# Maturing a nanobody against a TetR-family regulator

## The target, the binder and the site

The target is a TetR-family regulatory protein from an unclassified Lachnospiraceae bacterium; the sequence used may be one domain of it. TetR-family proteins are typically DNA-binding transcriptional regulators.

Target sequence: MEKTNLDLRVRRTLRNIREAFYELIMEEDFHQISITELTKRADINRKTFYLHYNSLDDLVDEIEHEMAEKLMAEFEKDTSGNLDVSGCIRIFYNFLDSGSEVEQKLLCDPEYTFFYDKLTNDILSSPFFTAFYEATECPRTVRAFCVAVTAIFRAWIRDNRPVPIEQLIGYADQLITNGYNAVKKGD

The binder is a nanobody, a single antibody domain that contacts its target mainly through three loops, CDR1 to CDR3.

Starting binder sequence: QVQLVESGGGVVQAGGSLRLSCAASGSNIAILYAAWYRQAPGNVRRLVAAITRSRGPINYEDSVRGRFTISRDNAENTVSLQMNSLKPEDTAIYYCNVDLRRFGETKFEDSWGQGTQVTVSS

A model of the two together, with the target as the first chain:
């Protein structure tokens, strides 16, 4: 019974921290969010927060890693196991477009560039994508080019989705696949 | 809306082992908190073990400490309970419980499995 009550309190605390943080992200700039403000919103004390996280940045890192894992799982569910460029763009853009309002803010708002850059780096540093650009004559340039794919999506969101997502995917595919094929190593 | 699929229960002799598994349906789900509970006949449902993303395994029931190991696989959205050195008093219905969130949603859901029977014969 004592352990069950402790479990319920931990669960409530973790949920409240996340929900409070997402609420604050929608209400104010990230640099204005303090642990004092977060814990007040979550109805916990600061000591309780530190039982679970070392800092606000630690919480942000957990959220970023969760998002990266969800996205990589989408890539790994493809039955071919050998996704081409077109397939990767489609999975990536459709996943990000399905995000909630707070998730879209983390992914696209200029104040949250640090978050999106970290997510992009984690994805592009994976073995899956490392193999992709190491198959070219200029791996570092191709990796930088893949970062541009993320900028295309962010611009599309910021411009209030000026074309349907299927059209965006098509344009990105044309731009990126032709560029990649021009520098891909021969056999 | 999210469904949890529990597996690995059954009948085993004392001293044996079982591995329970709990898989959350859906590709865009994050599990923030997970736990295994058990309910013996005539008793209330009690915590066996819990696991958090940030701190790993926590809150083992005293009677299972050192025999049971809770673990998680984030890529498969599964939570497992490895049960070693099983005793007749471990006989119960075991329930998986998670707090989870979908990408695209702002609130976490509390979800329970249907339960799986573990029976340990002497």

Residues are numbered sequentially along each chain. Every structure and binding outcome described here comes from a structure prediction model; none is measured.

The site is mostly helical and strongly charged. Target Arg11, Arg15 and Arg18 form a basic patch, while Glu62, Glu66 and Glu69 form an acidic one. Target Tyr50 to Asn54 offer exposed backbone, and Phe95, Ser98 and Gly99 line a more apolar corner near Met67. In the starting pose, binder Asp99 and Asp110 face the arginines, Arg53 faces the glutamates, Arg55 reaches the Tyr50–Asn54 stretch, and Phe103 fills the apolar corner.

## Round 1: Tyr33→Asp and Arg55→Gly

Tyr33, in CDR1, hydrogen-bonds to target Asp7 and packs against Asp7, Val10, Arg11 and Leu14. Arg55, in CDR2, hydrogen-bonds through its side chain to the backbone of Tyr50 and Leu51 and to Asn54, and packs on His52. The mutations put an acid at 33 and remove the side chain at 55.

With Tyr33→Asp and Arg55→Gly, the binder likely ranks far below the working design, which stays as it is. The model finds no reliable placement for the variant. A plausible reason is that an acid at 33 faces Asp7 with like charge, though the glycine may contribute as much.

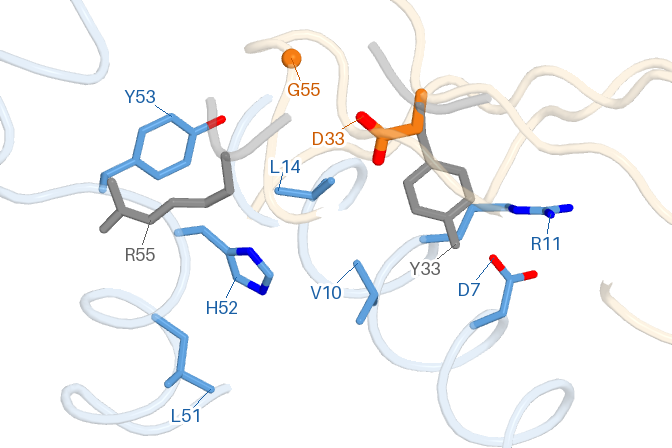
Close-up of Tyr33→Asp and Arg55→Gly, the variant laid onto the earlier design's pose, with the old side chains gray, the new ones orange and target residues including Asp7, Arg11, Leu14 and His52 blue. The close-ups each come from a single predicted structure, whose polar contacts are dashed; the text goes by what most predictions agree on, which may be fewer bonds.

## Round 2: Phe103→Trp

Phe103, in CDR3, packs against target Met67, Phe95, Leu96, Ser98, Gly99 and Glu103. The mutation exchanges one aromatic side chain for a larger one that also carries a polar NH group.

Consider Phe103→Trp. Relative to the working design, the predicted affinity of this binder for the target is raised, and the mutation is carried forward. Trp103 keeps most of the packing, reaches Leu107, and adds side-chain hydrogen bonds to Ser98 and to the backbone of Phe95. The likely gain is polar contact without loss of aromatic bulk.

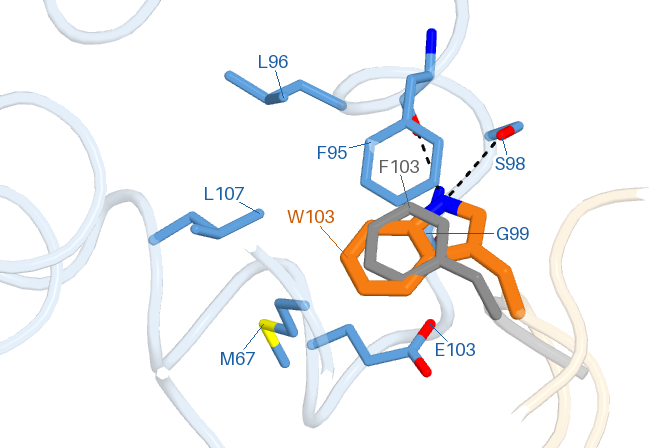
Close-up of Phe103→Trp with target Met67, Phe95, Leu96, Ser98, Gly99, Glu103 and Leu107.

## Round 3: Arg101→Phe and Trp103→Tyr

Arg101, in CDR3, forms salt bridges with target Glu66 and Glu103 but lies close to Arg18, a like charge. Trp103 holds the contacts gained in the previous round. Both positions now receive other aromatics.

By the model's reckoning, the Arg101→Phe, Trp103→Tyr variant is about as good a binder as the working design, which is retained. Phe101 packs on Tyr22 instead of pairing with glutamates. Tyr103 keeps the bond to the Phe95 backbone and gains packing on Lys70, but loses Ser98 as a hydrogen-bond partner and its contact with Leu107. Gains and losses may offset each other; the pair cannot show which mutation does what.

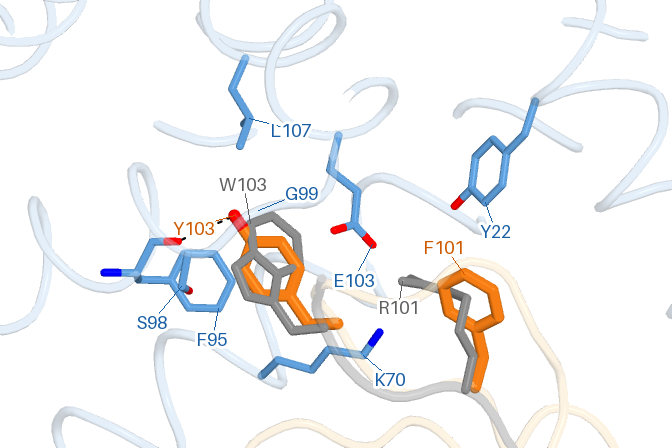
Close-up of Trp103→Tyr and Arg101→Phe with target Tyr22, Lys70, Phe95, Ser98, Gly99, Glu103 and Leu107.

## Round 4: Arg101→Leu and Thr106→Val

Arg101 still has its two salt bridges and its unfavorable neighbor Arg18. Thr106, also in CDR3, lies at the edge of the interface, with only marginal contact to Glu19, Tyr22, Ser100 and Val102. Both mutations replace polar side chains with aliphatic ones.

Arg101→Leu with Thr106→Val is expected to strengthen the complex with the target, and both mutations enter the working design. Leu101 packs on Tyr22, and its backbone hydrogen-bonds to Lys70. Val106 remains marginal, while Ser27 in CDR1 gains contacts with Ala73 and Glu74. An apolar residue probably suits Tyr22 and avoids the repulsion from Arg18, but the two mutations are not separated.

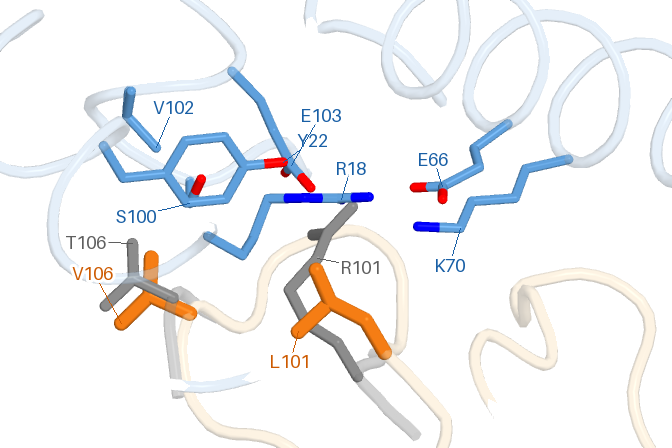
Close-up of Arg101→Leu and Thr106→Val with target Arg18, Tyr22, Glu66, Lys70, Ser100, Val102 and Glu103.

## Round 5: Ser54→Pro, Asp99→Glu and Asp110→Trp

Ser54, in CDR2, hydrogen-bonds through its side chain to the backbone of His52 and through its own backbone to Glu62, and packs on Tyr53. In CDR3, Asp99 forms salt bridges with Arg11 and Arg15, and Asp110 another with Arg11.

With Ser54→Pro, Asp99→Glu and Asp110→Trp, the binder likely ranks far below the working design, which is unchanged. Glu99 keeps both salt bridges, and Pro54 packs on Glu62 and Glu66, but Trp110 has only slight contact with Arg15. Losing an acid opposite Arg11 is a likely cost, although the mutations are tested together.

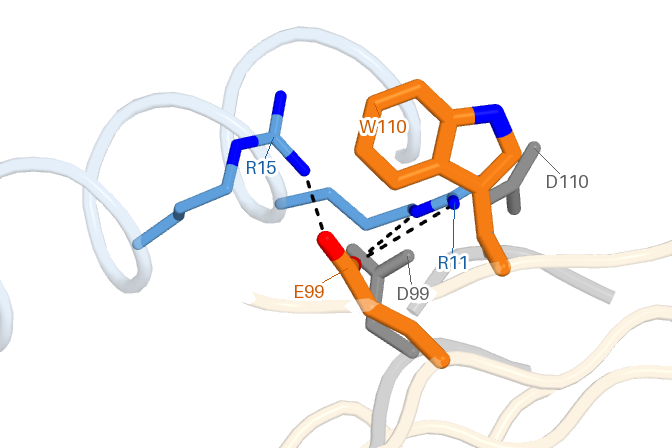
Close-up of Asp99→Glu and Asp110→Trp with target Arg11 and Arg15.

## Round 6: Ser54→Pro

This round tests the proline alone, replacing the same Ser54 contacts with His52, Tyr53 and Glu62.

Consider Ser54→Pro. Relative to the working design, the predicted affinity is lowered, and Ser54 stays. Pro54 makes no lasting contact with the target. Neighboring Arg53 gains contacts with His52, Tyr53 and Glu62, yet Ser27 loses its contacts with Ala73, Glu74 and Lys77. Proline has no side-chain hydroxyl to replace serine's polar contact, which may explain part of the loss.

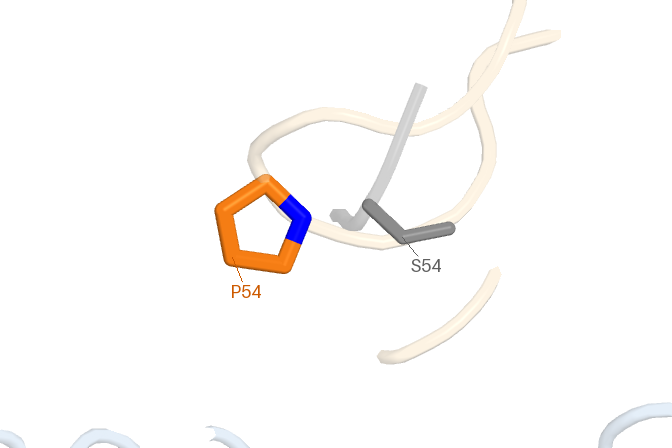
Close-up of Ser54→Pro, the old binder laid onto the new pose, with no target residue close enough to be drawn.

## Round 7: Gly104→Tyr

Gly104, beside Trp103 in CDR3, contacts the target through a backbone hydrogen bond to Glu103. The mutation adds a large aromatic side chain there.

By the model's reckoning, the Gly104→Tyr variant is a weaker binder than the working design, and glycine is kept. Tyr104 preserves the backbone bond and even packs on Phe95, Ser98 and Gly99. These local contacts do not explain the result, though Ser27 again loses its contacts with Ala73, Glu74 and Lys77.

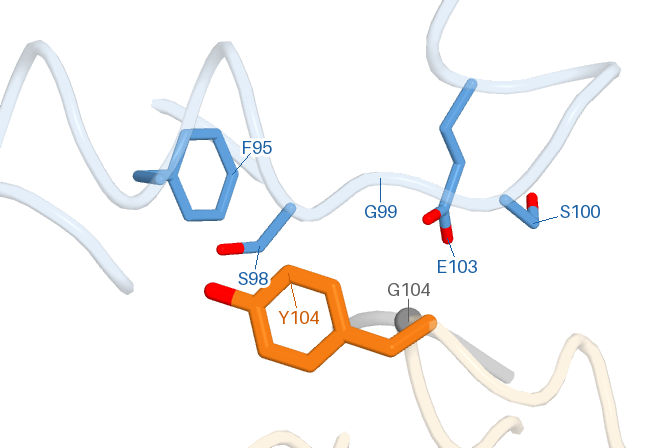
Close-up of Gly104→Tyr with target Phe95, Ser98, Gly99, Ser100 and Glu103.

## Round 8: Arg53→His, Asn59→Ser and Gly104→Asp

Arg53, in CDR2, packs on Glu62 and Glu66 and forms a salt bridge with Glu69. Asn59, also in CDR2, is only marginally in contact. Gly104 keeps its backbone bond to Glu103.

Arg53→His, Asn59→Ser and Gly104→Asp together are expected to weaken the complex with the target severely, so none is adopted. No trustworthy pose emerges. Histidine carries less positive charge than arginine at neutral pH, a poor exchange beside three glutamates, but the other two mutations could share the blame.

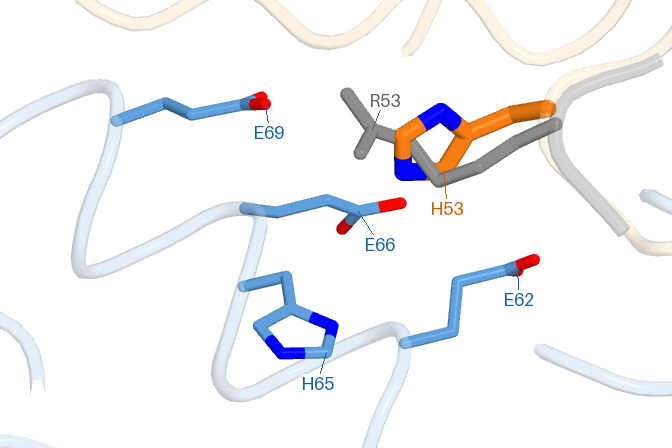
Close-up of Arg53→His with target Glu62, His65, Glu66 and Glu69.

## Round 9: Arg55→Tyr

Arg55 still bonds to the backbone of Tyr50 and Leu51 and to Asn54, and packs on His52 and Tyr53. Here tyrosine replaces it alone.

With Arg55→Tyr, the binder likely ranks below the working design, and arginine remains. Tyr55 packs on His52 and hydrogen-bonds to its backbone, but the contacts with Tyr50, Leu51, Tyr53 and Asn54 disappear. Tyrosine probably has too few polar groups to match arginine's several bonds.

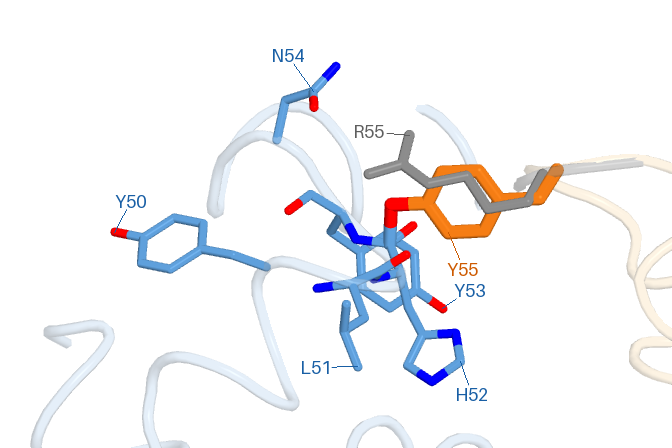
Close-up of Arg55→Tyr with target Tyr50, Leu51, His52, Tyr53 and Asn54.

## Round 10: Ser54→Pro and Glu105→Thr

Ser54 has its familiar contacts with His52, Tyr53 and Glu62. Glu105, in CDR3, is marginally placed near Ser100 and Glu103.

Consider Ser54→Pro with Glu105→Thr. Relative to the working design, the predicted affinity is lowered, and neither mutation is kept. Pro54 packs on Glu62 and Glu66, while Thr105 is as marginal as its predecessor. Ser27's contacts are lost once more. The result resembles that of the proline alone, so removing the acid near Glu103 brings no evident rescue.

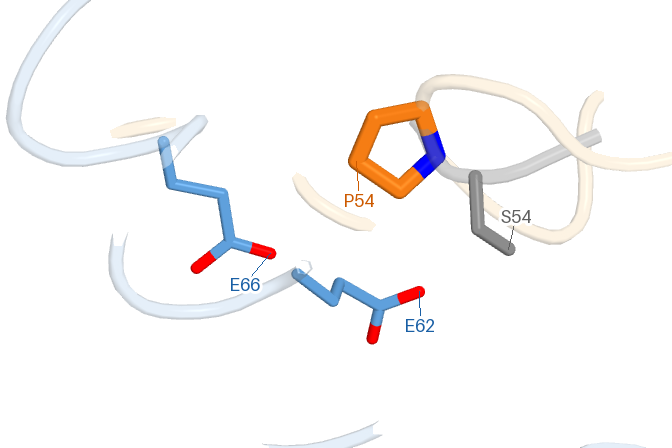
Close-up of Ser54→Pro, the old binder laid onto the new pose, with target Glu62 and Glu66.

## Round 11: Ser27→Val, Trp103→Asp and Phe108→Trp

Ser27 hydrogen-bonds to Glu74 and Lys77 and packs on Ala73 and Lys77. Trp103 occupies the corner around Phe95 and Ser98. Phe108, in CDR3, packs on Arg15 and Arg18.

By the model's reckoning, the Ser27→Val, Trp103→Asp, Phe108→Trp variant is a much weaker binder than the working design, which stands. The pose cannot be trusted. Aspartate replaces a large aromatic with a small charged group in an apolar corner near Glu103, a likely but unisolated cause.

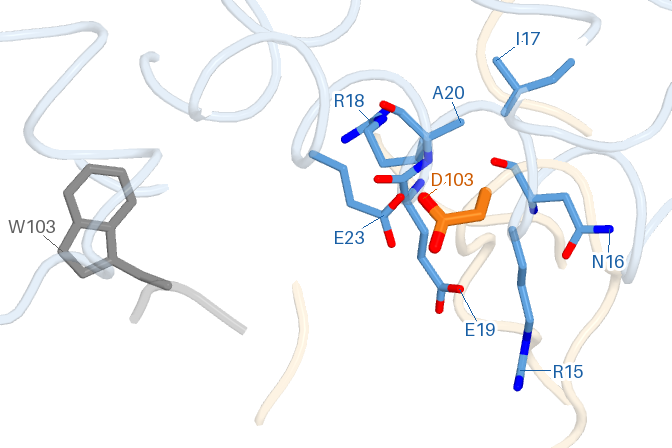
Close-up of Trp103→Asp, the variant laid onto the earlier design's pose, with target residues Arg15 to Ala20 and Glu23.

## Round 12: Ala30→Thr, Ser54→Pro and Pro57→Leu

Ala30, in CDR1, packs on Glu66 and Lys70. Ser54 contacts His52, Tyr53 and Glu62 as before. Pro57, in CDR2, has no lasting contact.

Ala30→Thr, Ser54→Pro and Pro57→Leu together are expected to strengthen the complex with the target, and all three join the working design. Thr30 hydrogen-bonds to Lys70 and still packs on Glu66. Pro54 now packs on Leu14, His52 and Tyr53, and Leu57 comes marginally near Leu51 and His52. Threonine's added hydroxyl is a plausible help. The proline, unfavorable alone, is tolerated in this company, but the contacts do not settle why.

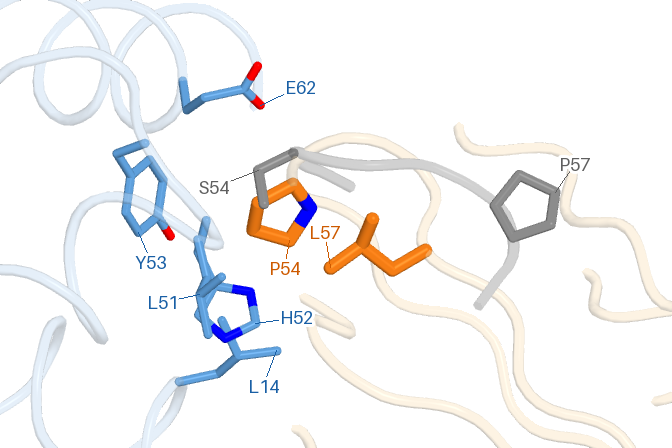
Close-up of Ser54→Pro and Pro57→Leu with target Leu14, Leu51, His52, Tyr53 and Glu62.

## Round 13: Ile29→Tyr, Asn97→Asp and Arg102→His

Ile29, in CDR1, is marginally near Lys70. Asn97, in CDR3, hydrogen-bonds to Arg11, and Arg102 is marginally near Glu103.

With Ile29→Tyr, Asn97→Asp and Arg102→His, the binder likely ranks far below the working design, which is unchanged. No dependable pose results. The earlier contacts do not explain this: an acid at 97 should, on charge alone, suit Arg11.

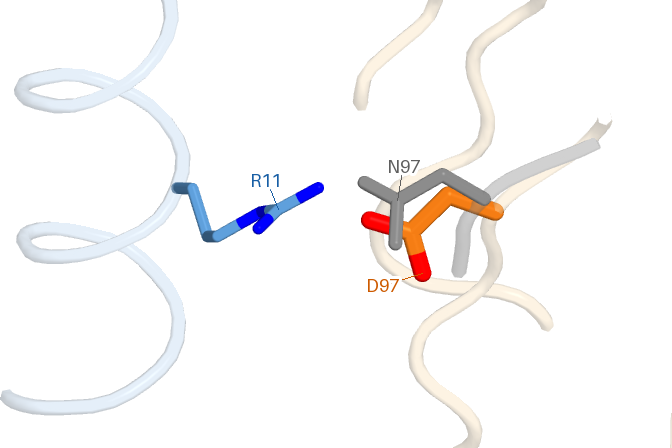
Close-up of Asn97→Asp, the variant laid onto the earlier design's pose, with target Arg11.

## Round 14: Leu32→Trp, Gly104→Arg and Lys107→Arg

Leu32, in CDR1, packs on Leu14 and Arg18. Gly104 offers its backbone to Glu103. Lys107, in CDR3, packs on Glu19 and forms salt bridges with Glu19 and Glu23.

Consider Leu32→Trp, Gly104→Arg and Lys107→Arg. Relative to the working design, the predicted affinity is greatly lowered, and all three are dropped. The model offers no reliable pose. Since Lys107→Arg preserves charge, added bulk at 32 and 104 is a reasonable suspect, but not a proven one.

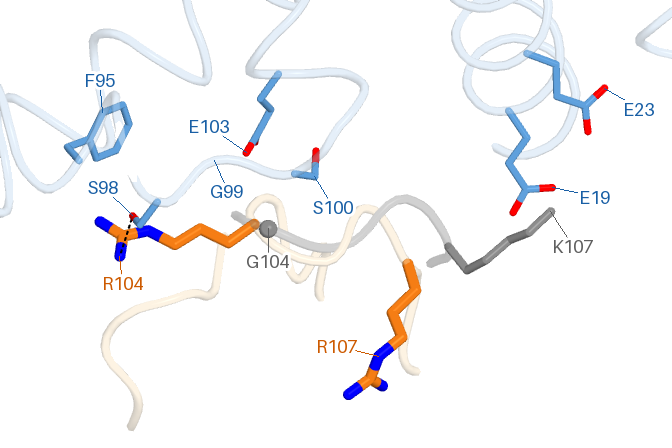
Close-up of Gly104→Arg and Lys107→Arg with target Glu19, Glu23, Phe95, Ser98, Gly99, Ser100 and Glu103.

## Round 15: Leu32→Phe, Arg55→Trp and Lys107→Arg

Leu32 and Lys107 have the contacts just described. Arg55 now bonds to the backbone of Tyr50 through Tyr53 and to Asn54, and packs on Leu51 and His52.

By the model's reckoning, the Leu32→Phe, Arg55→Trp, Lys107→Arg variant is a much weaker binder than the working design, which is kept. Phe32 retains Leu14 but loses Arg18; Trp55 keeps only a bond to the His52 backbone; Arg107 barely reaches Glu19. Tryptophan's single polar group probably cannot replace arginine's network, though the other changes may also cost affinity.

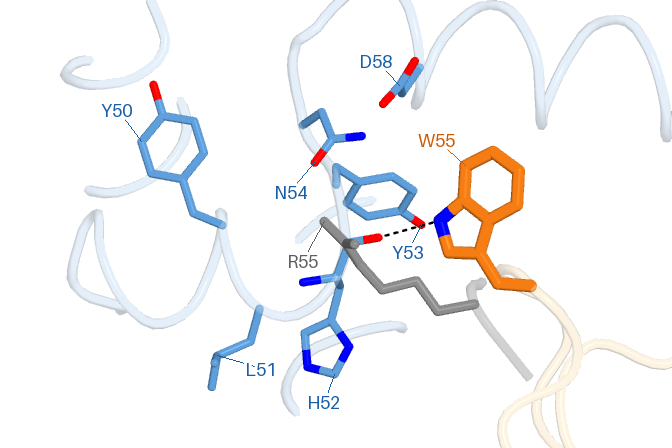
Close-up of Arg55→Trp with target Tyr50, Leu51, His52, Tyr53, Asn54 and Asp58.

## The final design

The best design overall is the one from Round 12. It carries Ala30→Thr, Ser54→Pro, Pro57→Leu, Arg101→Leu, Phe103→Trp and Thr106→Val, and is predicted to bind far better than the starting nanobody.

Final binder sequence: QVQLVESGGGVVQAGGSLRLSCAASGSNITILYAAWYRQAPGNVRRLVAAITRPRGLINYEDSVRGRFTISRDNAENTVSLQMNSLKPEDTAIYYCNVDLLRWGEVKFEDSWGQGTQVTVSS

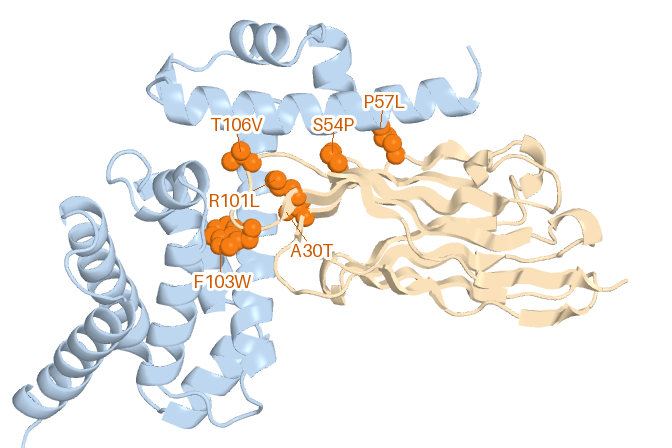
The whole final complex, with the target pale blue, the binder pale orange and the side chains that differ from the start shown as orange spheres.

## What this target wants from a binder

The predictions favor a large aromatic at binder position 103, against target Phe95, Ser98 and Gly99. Tryptophan improves on phenylalanine in a direct comparison; tyrosine is tested only beside another mutation, and aspartate only in a failing trio. Next to it, glycine at 104 is best left alone: tyrosine is unfavorable by itself, and aspartate and arginine appear only in failing combinations.

Position 55 favors arginine, whose side chain can bond to several backbone groups along target Tyr50 to Tyr53. Tyrosine alone is worse, and glycine and tryptophan fare badly in company. Arginine at 53 suits the acidic patch of Glu62, Glu66 and Glu69, while acids at 99 and 110 suit Arg11 and Arg15. Lysine at 107 pairs with Glu19 and Glu23. The case for these charged positions rests mainly on contacts, since their replacements are never tested alone.

Leucine at 101, near Tyr22, is favored together with valine at 106, and threonine at 30 together with proline at 54 and leucine at 57. Proline at 54 is the clearest warning about context: worse alone, yet part of an improved trio. Tyrosine at 33 and leucine at 32 also look worth keeping, though their replacements are tested only in combinations.

The changes to avoid are those that set like charges together, put a charge in the apolar corner, or trade a well-connected arginine for an aromatic. New packing alone is no guarantee of a better predicted binder, as tyrosine at 104 shows.